Antibody Fv variants against a bacterial cytosine methyltransferase

The target was a bacterial cytosine methyltransferase: MDNYHNLPQKKEIRRTLRNTLTPAEATLWKALKGGQLTGRKFRRQHSAGAYILDFYCPEERLAIELDGAGHYTVSGNQHDAARTAYLNTLGIRVIRFENKLIWSALESVLQTIESKFHLI

The starting Fv, numbered sequentially along each chain, was: VH: QVQLVQSGAEVKKPGSSVKVSCKASGGSSDSLTLSWVRQAPGQGLEYLGEVLPLLGESNYNKKFKGRVTITADKSTSTAYMELSSLRSEDTAVYYCARPNSYLSLKPRTLAYWGQGTMVTVSS VL: DVVMTQSPLSLPVTLGQPASISCRSSQSLLTRYGESLLNWFQQRPGQSPRRLIYKVSDRDSGVPDRFSGSGSGTDFTLKISRVEAEDVGVYYCMQSTYQPPTFGQGTKLEIK

Predicted structure:
Amino acid sequence: MDNYHNLPQKKEIRRTLRNTLTPAEATLWKALKGGQLTGRKFRRQHSAGAYILDFYCPEERLAIELDGAGHYTVSGNQHDAARTAYLNTLGIRVIRFENKLIWSALESVLQTIESKFHLI
Amino acid sequence: QVQLVQSGAEVKKPGSSVKVSCKASGGSSDSLTLSWVRQAPGQGLEYLGEVLPLLGESNYNKKFKGRVTITADKSTSTAYMELSSLRSEDTAVYYCARPNSYLSLKPRTLAYWGQGTMVTVSS
Amino acid sequence: DVVMTQSPLSLPVTLGQPASISCRSSQSLLTRYGESLLNWFQQRPGQSPRRLIYKVSDRDSGVPDRFSGSGSGTDFTLKISRVEAEDVGVYYCMQSTYQPPTFGQGTKLEIK
């Protein structure tokens, strides 16, 4: 796992992406930042190998991804499965939420994220 | 504010099954984790398990593995606990419980409890 | 499973006097984040349980400040500084650090 989290070219891309969030991403970030969820620190737009993760908690090796409408197509589902399989080989767990849940069910989203935290 | 309303009391024969419902209303609009706890007459509290509706996952106390099934219907904000192969020692009040709001950043377990459902198992 | 042991199991108390309930766990409840997930519940006669205290010492909203929790590791205490008539009931500790969550046997508090 030597350089997949911090490739030089990916670092510049990560900095640019951290400055541009969708409205759903901004809303979730407001609840995650500063260790607000049980003291776990998340990062935005984190590079992991060939992918850039919407949110990543290094301590839990947990990625959170917000899905747009394209993720409900056959092609979107296949890309998600391959992406998850790759991230799993890096020891990274992935939870995906539809963007609409950020508006309609933010408390449940946060509870679900926390349910994946390790206490021991 | 948060209310958990459970289905009514049931009388069952040994070997049958019971399905208890728990409907959440008030407070937060969406279903959070719902946990199930039971209490035999004159006895203490015993955790059965929980459902995580957004993941479609359930966690069970291994003591009840194979006999308990906990599910949720997100469209009605209702959780269900089904206990099969009932025995007389399963006679108890069954409670549902849920966490407090995560938007308050407070601890999450068993903050709000339903009124309880008496299940009596007798021949 | 983590065994939670309460003492005493029966606690007669004179109105207006303090009460203390002990809870011990068979293993440390300390999480890797430095907190112990030890909870206290009150069950008044004929009612559902009510959470009083979480994370050892944090009171829930609406719980009077005469209730306090303390302890660490494996030894925990619930104290009531001045017992009132409405405090009659059974008190349970519960750990939620380990799956499954487990409860103590309960302590029945009565006014003598």

All structures and effects on binding described here were computed, and none was measured.

The first mutant, VH Arg108Asn/VL Arg32Trp, was predicted to destabilize the complex greatly relative to the starting design. VH Arg108 had made no consistent contact. VL Arg32, although close to the like charge of target Arg40, had formed a salt bridge with target Glu60, hydrogen-bonded to the Glu59 and Leu119 backbones, and packed against Leu119 and Ile120. Tryptophan cannot supply that charge pairing, but the mutant could not be placed reliably and neither swap was isolated.

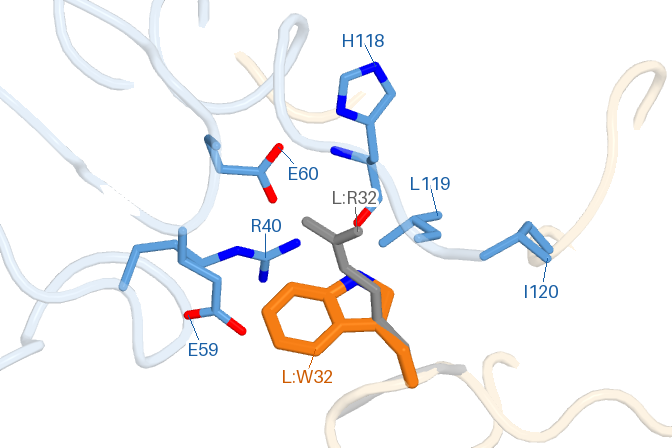
VL Arg32Trp overlaid on the earlier pose, with the old side chain gray, the new one orange, and target residues including Arg40, Glu60 and Leu119 blue. Dashes in these pictures mark polar contacts in a single prediction; the description keeps to bonds found in a majority of the models.

VH Tyr102Gly was predicted to stabilize the complex and became the running best. The tyrosine had rested on target Leu110, Gln111 and Glu114. Without it the Fv shifted, the glycine backbone hydrogen-bonded to target Glu107 and Gln111, and the VH Asn100 backbone also reached Gln111. Removing the ring probably let the CDR-H3 main chain approach the polar side chains of this helix.

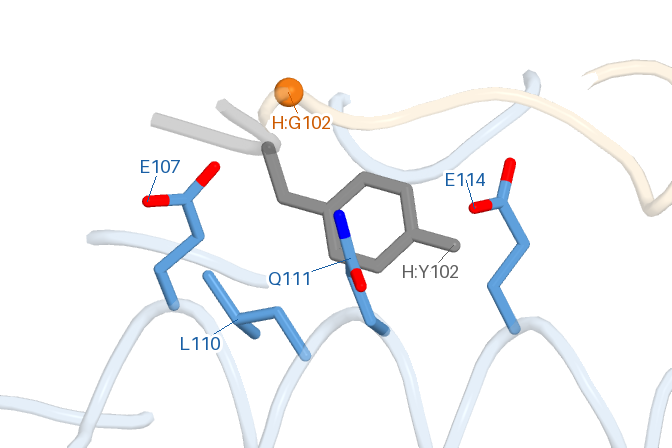
VH Tyr102Gly beside target Glu107, Leu110, Gln111 and Glu114.

VH Leu55Ile/VL Tyr98Phe left predicted stability essentially unchanged and was not kept. The isoleucine retained leucine's contacts with target Ile95, Phe97 and Thr112, and the phenylalanine still met target Ile120, consistent with sites that accept similar nonpolar shapes. Elsewhere, VL Tyr33 lost its hydrogen bond to target Glu60.

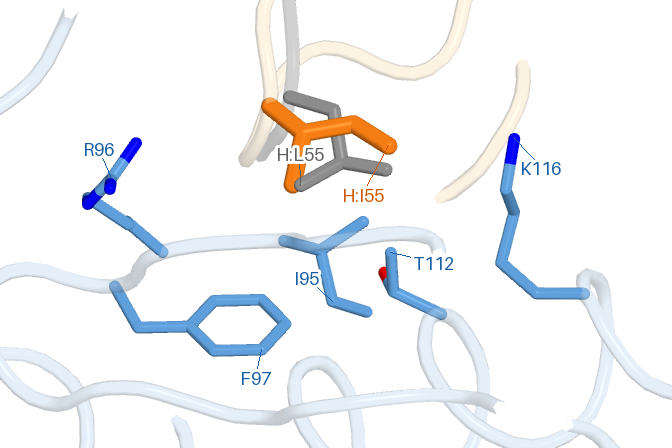
VH Leu55Ile among target residues including Ile95, Phe97 and Thr112.

A large destabilization was predicted for VH Glu57Leu/VL Thr31Asn. In the running best, VH Glu57 formed a salt bridge with target Lys116, and VL Thr31 lay against target Leu119. No dependable pose emerged for the mutant. Either the lost charge or the more polar group beside Leu119 could have been responsible.

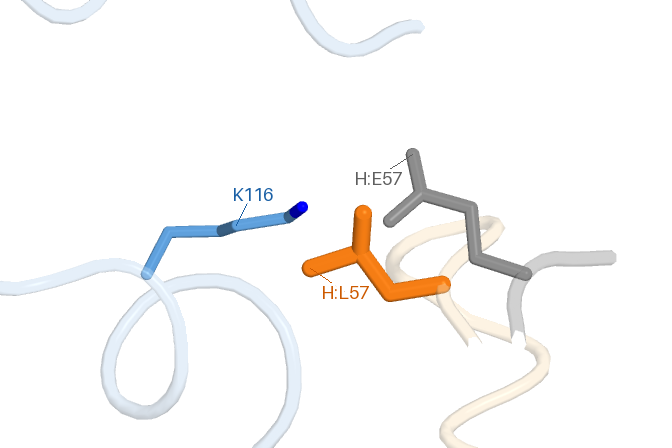
VH Glu57Leu overlaid on the earlier pose, with target Lys116.

VH Leu54Ser/VL Tyr33Trp was also predicted to destabilize the complex severely. VH Leu54 had occupied a largely hydrophobic patch of target Phe97, Leu101, Ser108 and Val109. VL Tyr33 had hydrogen-bonded to target Arg40, Glu60 and the His118 backbone while packing against Arg40 and Leu119. Serine would cover little of the patch, and tryptophan lacks the tyrosine hydroxyl, but the mutant's placement was too uncertain to confirm either explanation.

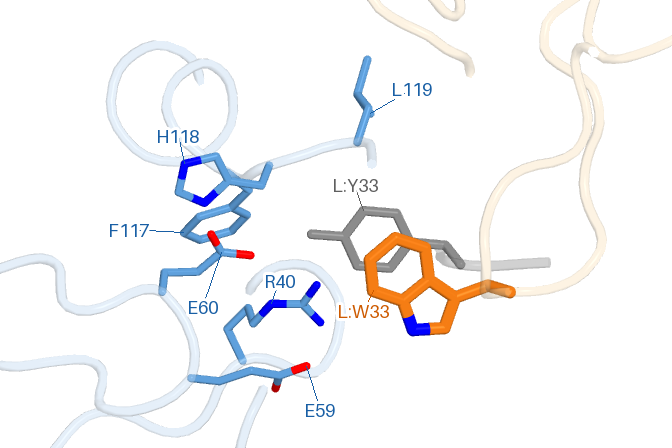
VL Tyr33Trp superimposed on the earlier pose near target Arg40, Glu60, His118 and Leu119.

For VL Tyr33Ile/VL Thr97Leu, the prediction was a strongly destabilized complex. The Fv moved, and the isoleucine lay against target Gly35, Gly39 and Lys41 with none of the tyrosine's hydrogen bonds. VL residue 97 exchanged packing against target Ile120 for a backbone hydrogen bond to Arg40. VH gained contacts at target Ser115 and Lys116 but lost others at Ser108, Leu110 and Gln111, apparently a poor trade.

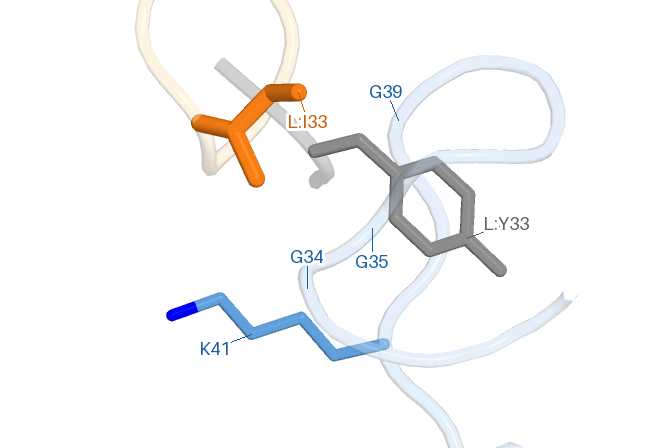
VL Tyr33Ile with the old binder overlaid on the new pose, near target Gly35, Gly39 and Lys41.

VH Thr33Pro was predicted to destabilize the complex. The threonine had no persistent contact in the running best, whereas proline packed against target Gln111. However, the pose shifted, breaking the bond from VH Gly102 to target Gln111 and parting VH Leu103 from target Leu110 and VL Thr31 from target Leu119. Proline's restricted backbone may have fitted poorly into the loop as it then stood.

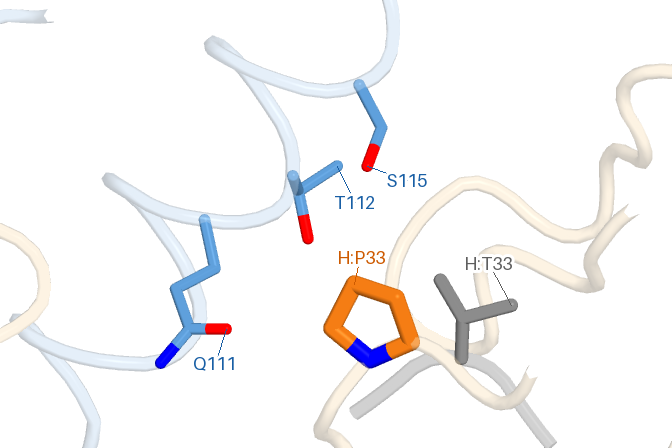
VH Thr33Pro beside target Gln111, Thr112 and Ser115.

With VH Ser104His/VL Arg32His, the complex was predicted to be greatly destabilized. The serine backbone had hydrogen-bonded to target Glu114, while the arginine, in this running best, paired with target Glu59 and contacted Leu119 and Ile120. The mutant gave no trustworthy pose. Histidine is shorter than arginine and mostly neutral, so, as with tryptophan, a lost salt bridge was a plausible contributor.

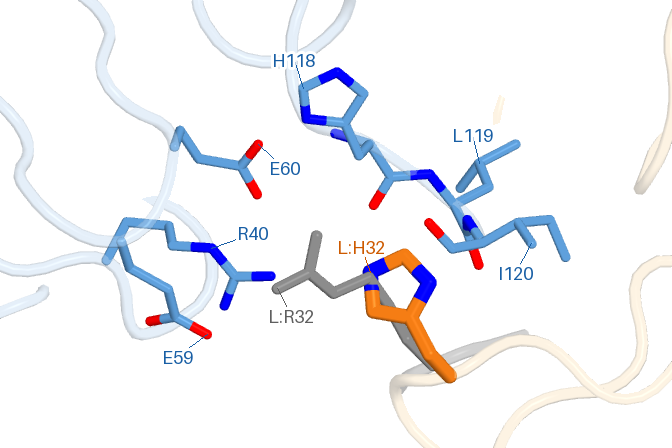
VL Arg32His overlaid on the earlier pose near target Glu59, Glu60, Leu119 and Ile120.

The swaps VL Thr97Tyr/VL Tyr98Phe were predicted to destabilize the complex. Both original residues had touched target Ile120. In the altered pose, VL Tyr97 met target Arg40, VL Phe98 moved to target Leu119, and CDR-H3 lost backbone bonds to target Gln111. Because VL Tyr98Phe had been tolerated in another pairing, the added bulk at VL position 97 was the likelier cause.

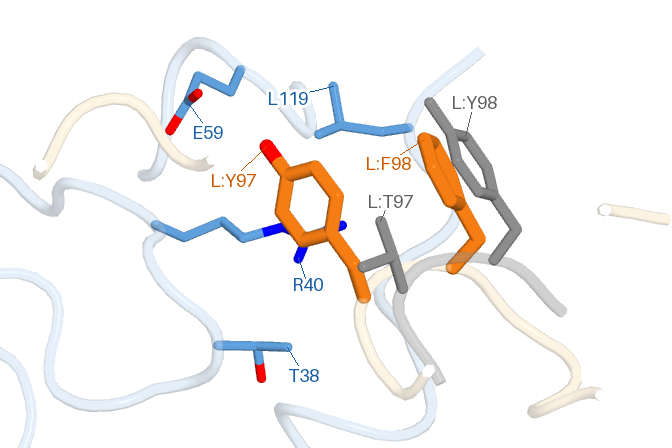
VL Thr97Tyr/VL Tyr98Phe with the old binder overlaid on the new pose, near target Thr38, Arg40, Glu59 and Leu119.

VH Ser28Tyr/VL Tyr33Gly produced a large predicted destabilization. The serine had only grazed target Ser108, and its replacement found no steady partner. VL Gly33 made a backbone hydrogen bond to target Gly39 in a displaced pose, leaving behind the tyrosine's contacts around Arg40. Tryptophan, isoleucine and glycine had now all fared badly here, suggesting a preference for tyrosine, although each came with a second swap.

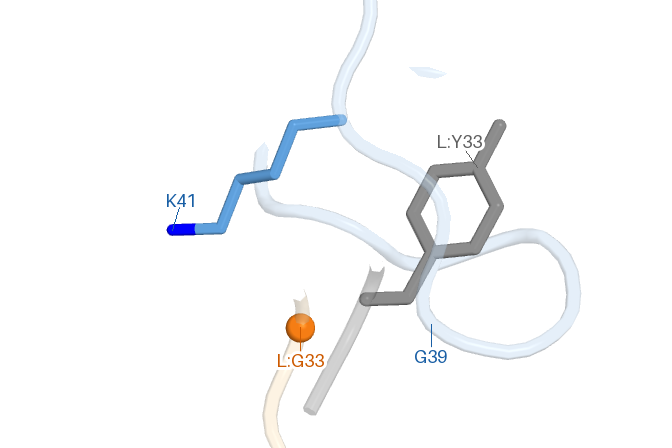
VL Tyr33Gly with the old binder overlaid on the new pose, beside target Gly39 and Lys41.

VH Leu32Ser was predicted to destabilize the complex sharply. Leucine had packed against target Ser108 and Gln111, which serine scarcely reached. The Fv shifted, gaining contacts at target Ser115 and losing the same Gln111, Leu110 and Leu119 contacts as with VH Thr33Pro. In this background, the leucine apparently helped hold the pose.

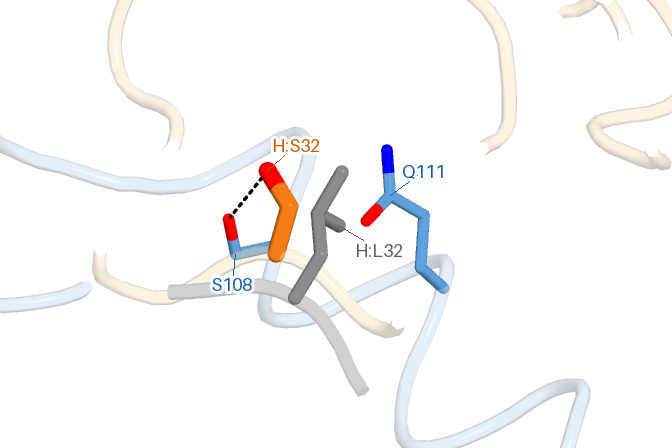
VH Leu32Ser beside target Ser108 and Gln111.

VH Leu32Gly/VL Leu37Pro was predicted to stabilize the complex, and both swaps entered the running best. Unlike the preceding serine, glycine replaced the leucine's packing with a backbone hydrogen bond to target Ser108, which may explain the difference. VL Pro37 kept only a marginal contact with target Leu119, where leucine had packed. VH Pro99 gained packing against target Gln111 and VL Arg32 bonded to the target Glu59 backbone, while VH Asn100 and VH Gly102 lost their bonds to Gln111. The gain could not be assigned to either swap alone.

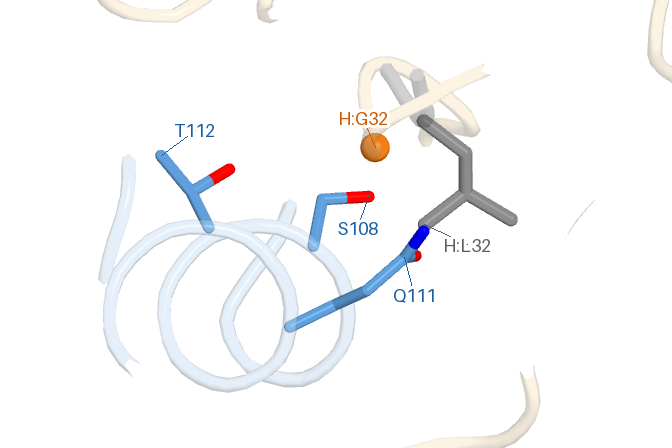
VH Leu32Gly beside target Ser108, Gln111 and Thr112.

Severe destabilization was predicted for VH Arg108Asn/VL Thr31Ile. In the running best, the arginine lay against target Ser115 and the threonine against target Leu119. The mutant could not be positioned with confidence, so its contacts offered no explanation. Both positions had also been changed in earlier unfavorable pairs, but never singly.

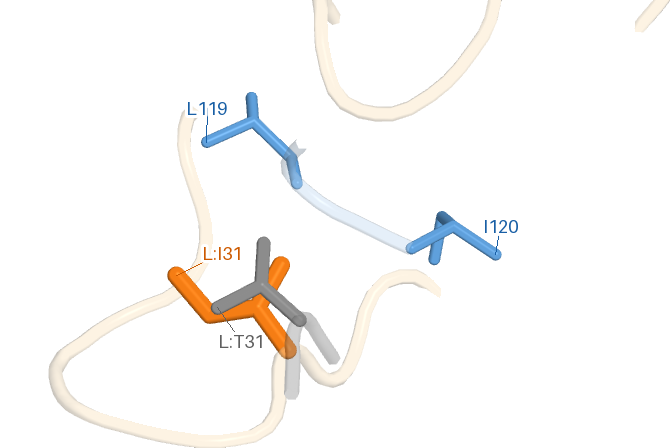
VL Thr31Ile superimposed on the earlier pose, with target Leu119 and Ile120.

VH Leu52Asn/VL Ser96Phe was predicted to destabilize the complex. The leucine had brushed target Thr112, Ser115 and Lys116, and asparagine formed a hydrogen bond to Thr112. VL residue 96 hardly touched target Leu119 in either form. VL Tyr33 gained contacts, but VH Pro99 left target Gln111 and VL Arg32 released the target Glu59 backbone. These losses may have outweighed the additions.

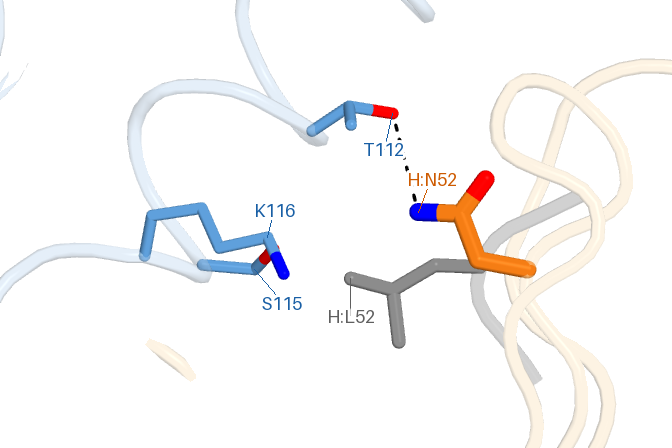
VH Leu52Asn beside target Thr112, Ser115 and Lys116.

VH Ser29Leu/VH Thr33Pro was predicted to stabilize the complex and became the running best. The swaps gave up backbone hydrogen bonds to target Ser108 and Gln111, respectively. The leucine only skimmed target Ser104, while the proline packed against Gln111. VH Asn100 regained its bond to Gln111, and VH Leu105 met target Gln36. The same proline had been unfavorable earlier, so the flexible neighboring VH Gly32 may have accommodated it, although VH Leu29 could also have been responsible.

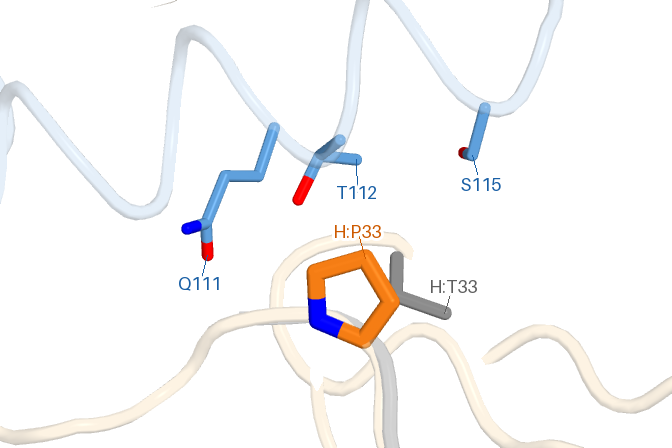
VH Thr33Pro with target Gln111, Thr112 and Ser115.

No appreciable change in stability was predicted for VH Gly32Ser/VH Gly102Asn, and the running best stood. Serine kept the backbone bond to target Ser108 and added packing there, while asparagine lost glycine's bond to target Glu107. Serine's acceptability here, unlike before, suggested that the loop's surroundings and backbone contact mattered more than glycine itself.

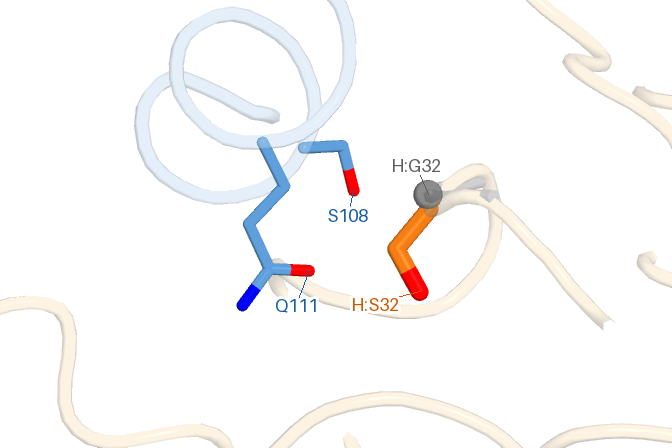
VH Gly32Ser beside target Ser108 and Gln111.

VH Ser101Gly/VH Gly102His was likewise predicted to be about neutral and was not carried forward. The serine's faint contacts with target Glu107 and Gln111 disappeared, as did the bond from VH Gly102 to Glu107, and VL Thr97 left target Ile120. Neither new residue engaged the target consistently, and the contacts did not explain why these losses were tolerated.

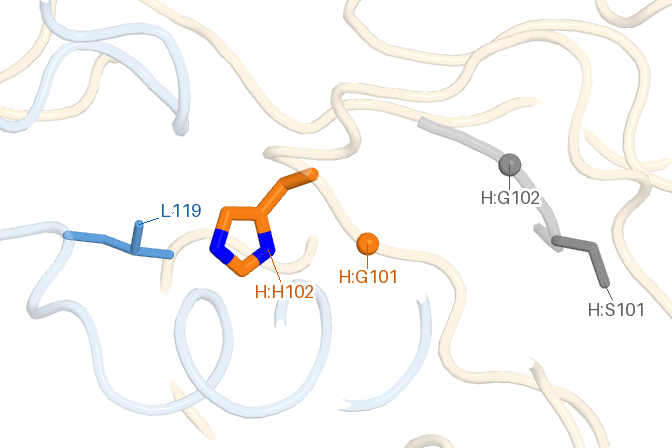
VH Ser101Gly/VH Gly102His with the old binder overlaid on the new pose and target Leu119 drawn.

The best design overall carried VH Ser29Leu/VH Leu32Gly/VH Thr33Pro/VH Tyr102Gly/VL Leu37Pro. Its interface was modelled with confidence, and it was predicted to form a far more stable complex than the starting design. Its sequence was: VH: QVQLVQSGAEVKKPGSSVKVSCKASGGSLDSGPLSWVRQAPGQGLEYLGEVLPLLGESNYNKKFKGRVTITADKSTSTAYMELSSLRSEDTAVYYCARPNSGLSLKPRTLAYWGQGTMVTVSS VL: DVVMTQSPLSLPVTLGQPASISCRSSQSLLTRYGESPLNWFQQRPGQSPRRLIYKVSDRDSGVPDRFSGSGSGTDFTLKISRVEAEDVGVYYCMQSTYQPPTFGQGTKLEIK

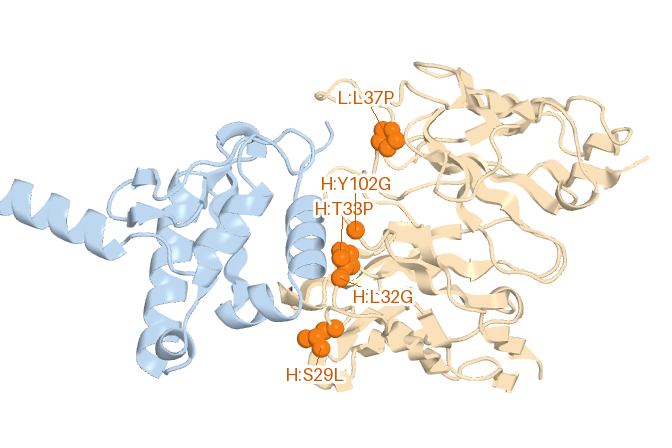
The final complex, with the target pale blue, the binder pale orange and side chains differing from the start shown as orange spheres.

Overall, the predictions favored aliphatic side chains at VH positions 54 and 55 over the patch around target Phe97, and an acidic VH residue 57 opposite target Lys116. Along the helix bearing target Glu107, Ser108 and Gln111, they favored backbone hydrogen bonds, with glycine at VH position 32 and proline beside it at 33. At VH position 102, glycine was preferred to tyrosine, and asparagine and histidine were tolerated in pairs. On the other side of the interface, they favored the long, positive VL Arg32 near target Glu59 and Glu60, the ring and hydroxyl of VL Tyr33 at target Arg40, and compact VL Thr31 and VL Thr97 with an aromatic VL residue 98 against target Leu119 and Ile120. Many of these preferences rested on paired swaps and remained tentative. The predictions disfavored removing the charged or hydrophobic anchors, replacing VL Tyr33 or VH Arg108, enlarging VL residue 97, and introducing VH Ser32 or VH Pro33 alone into the original CDR-H1.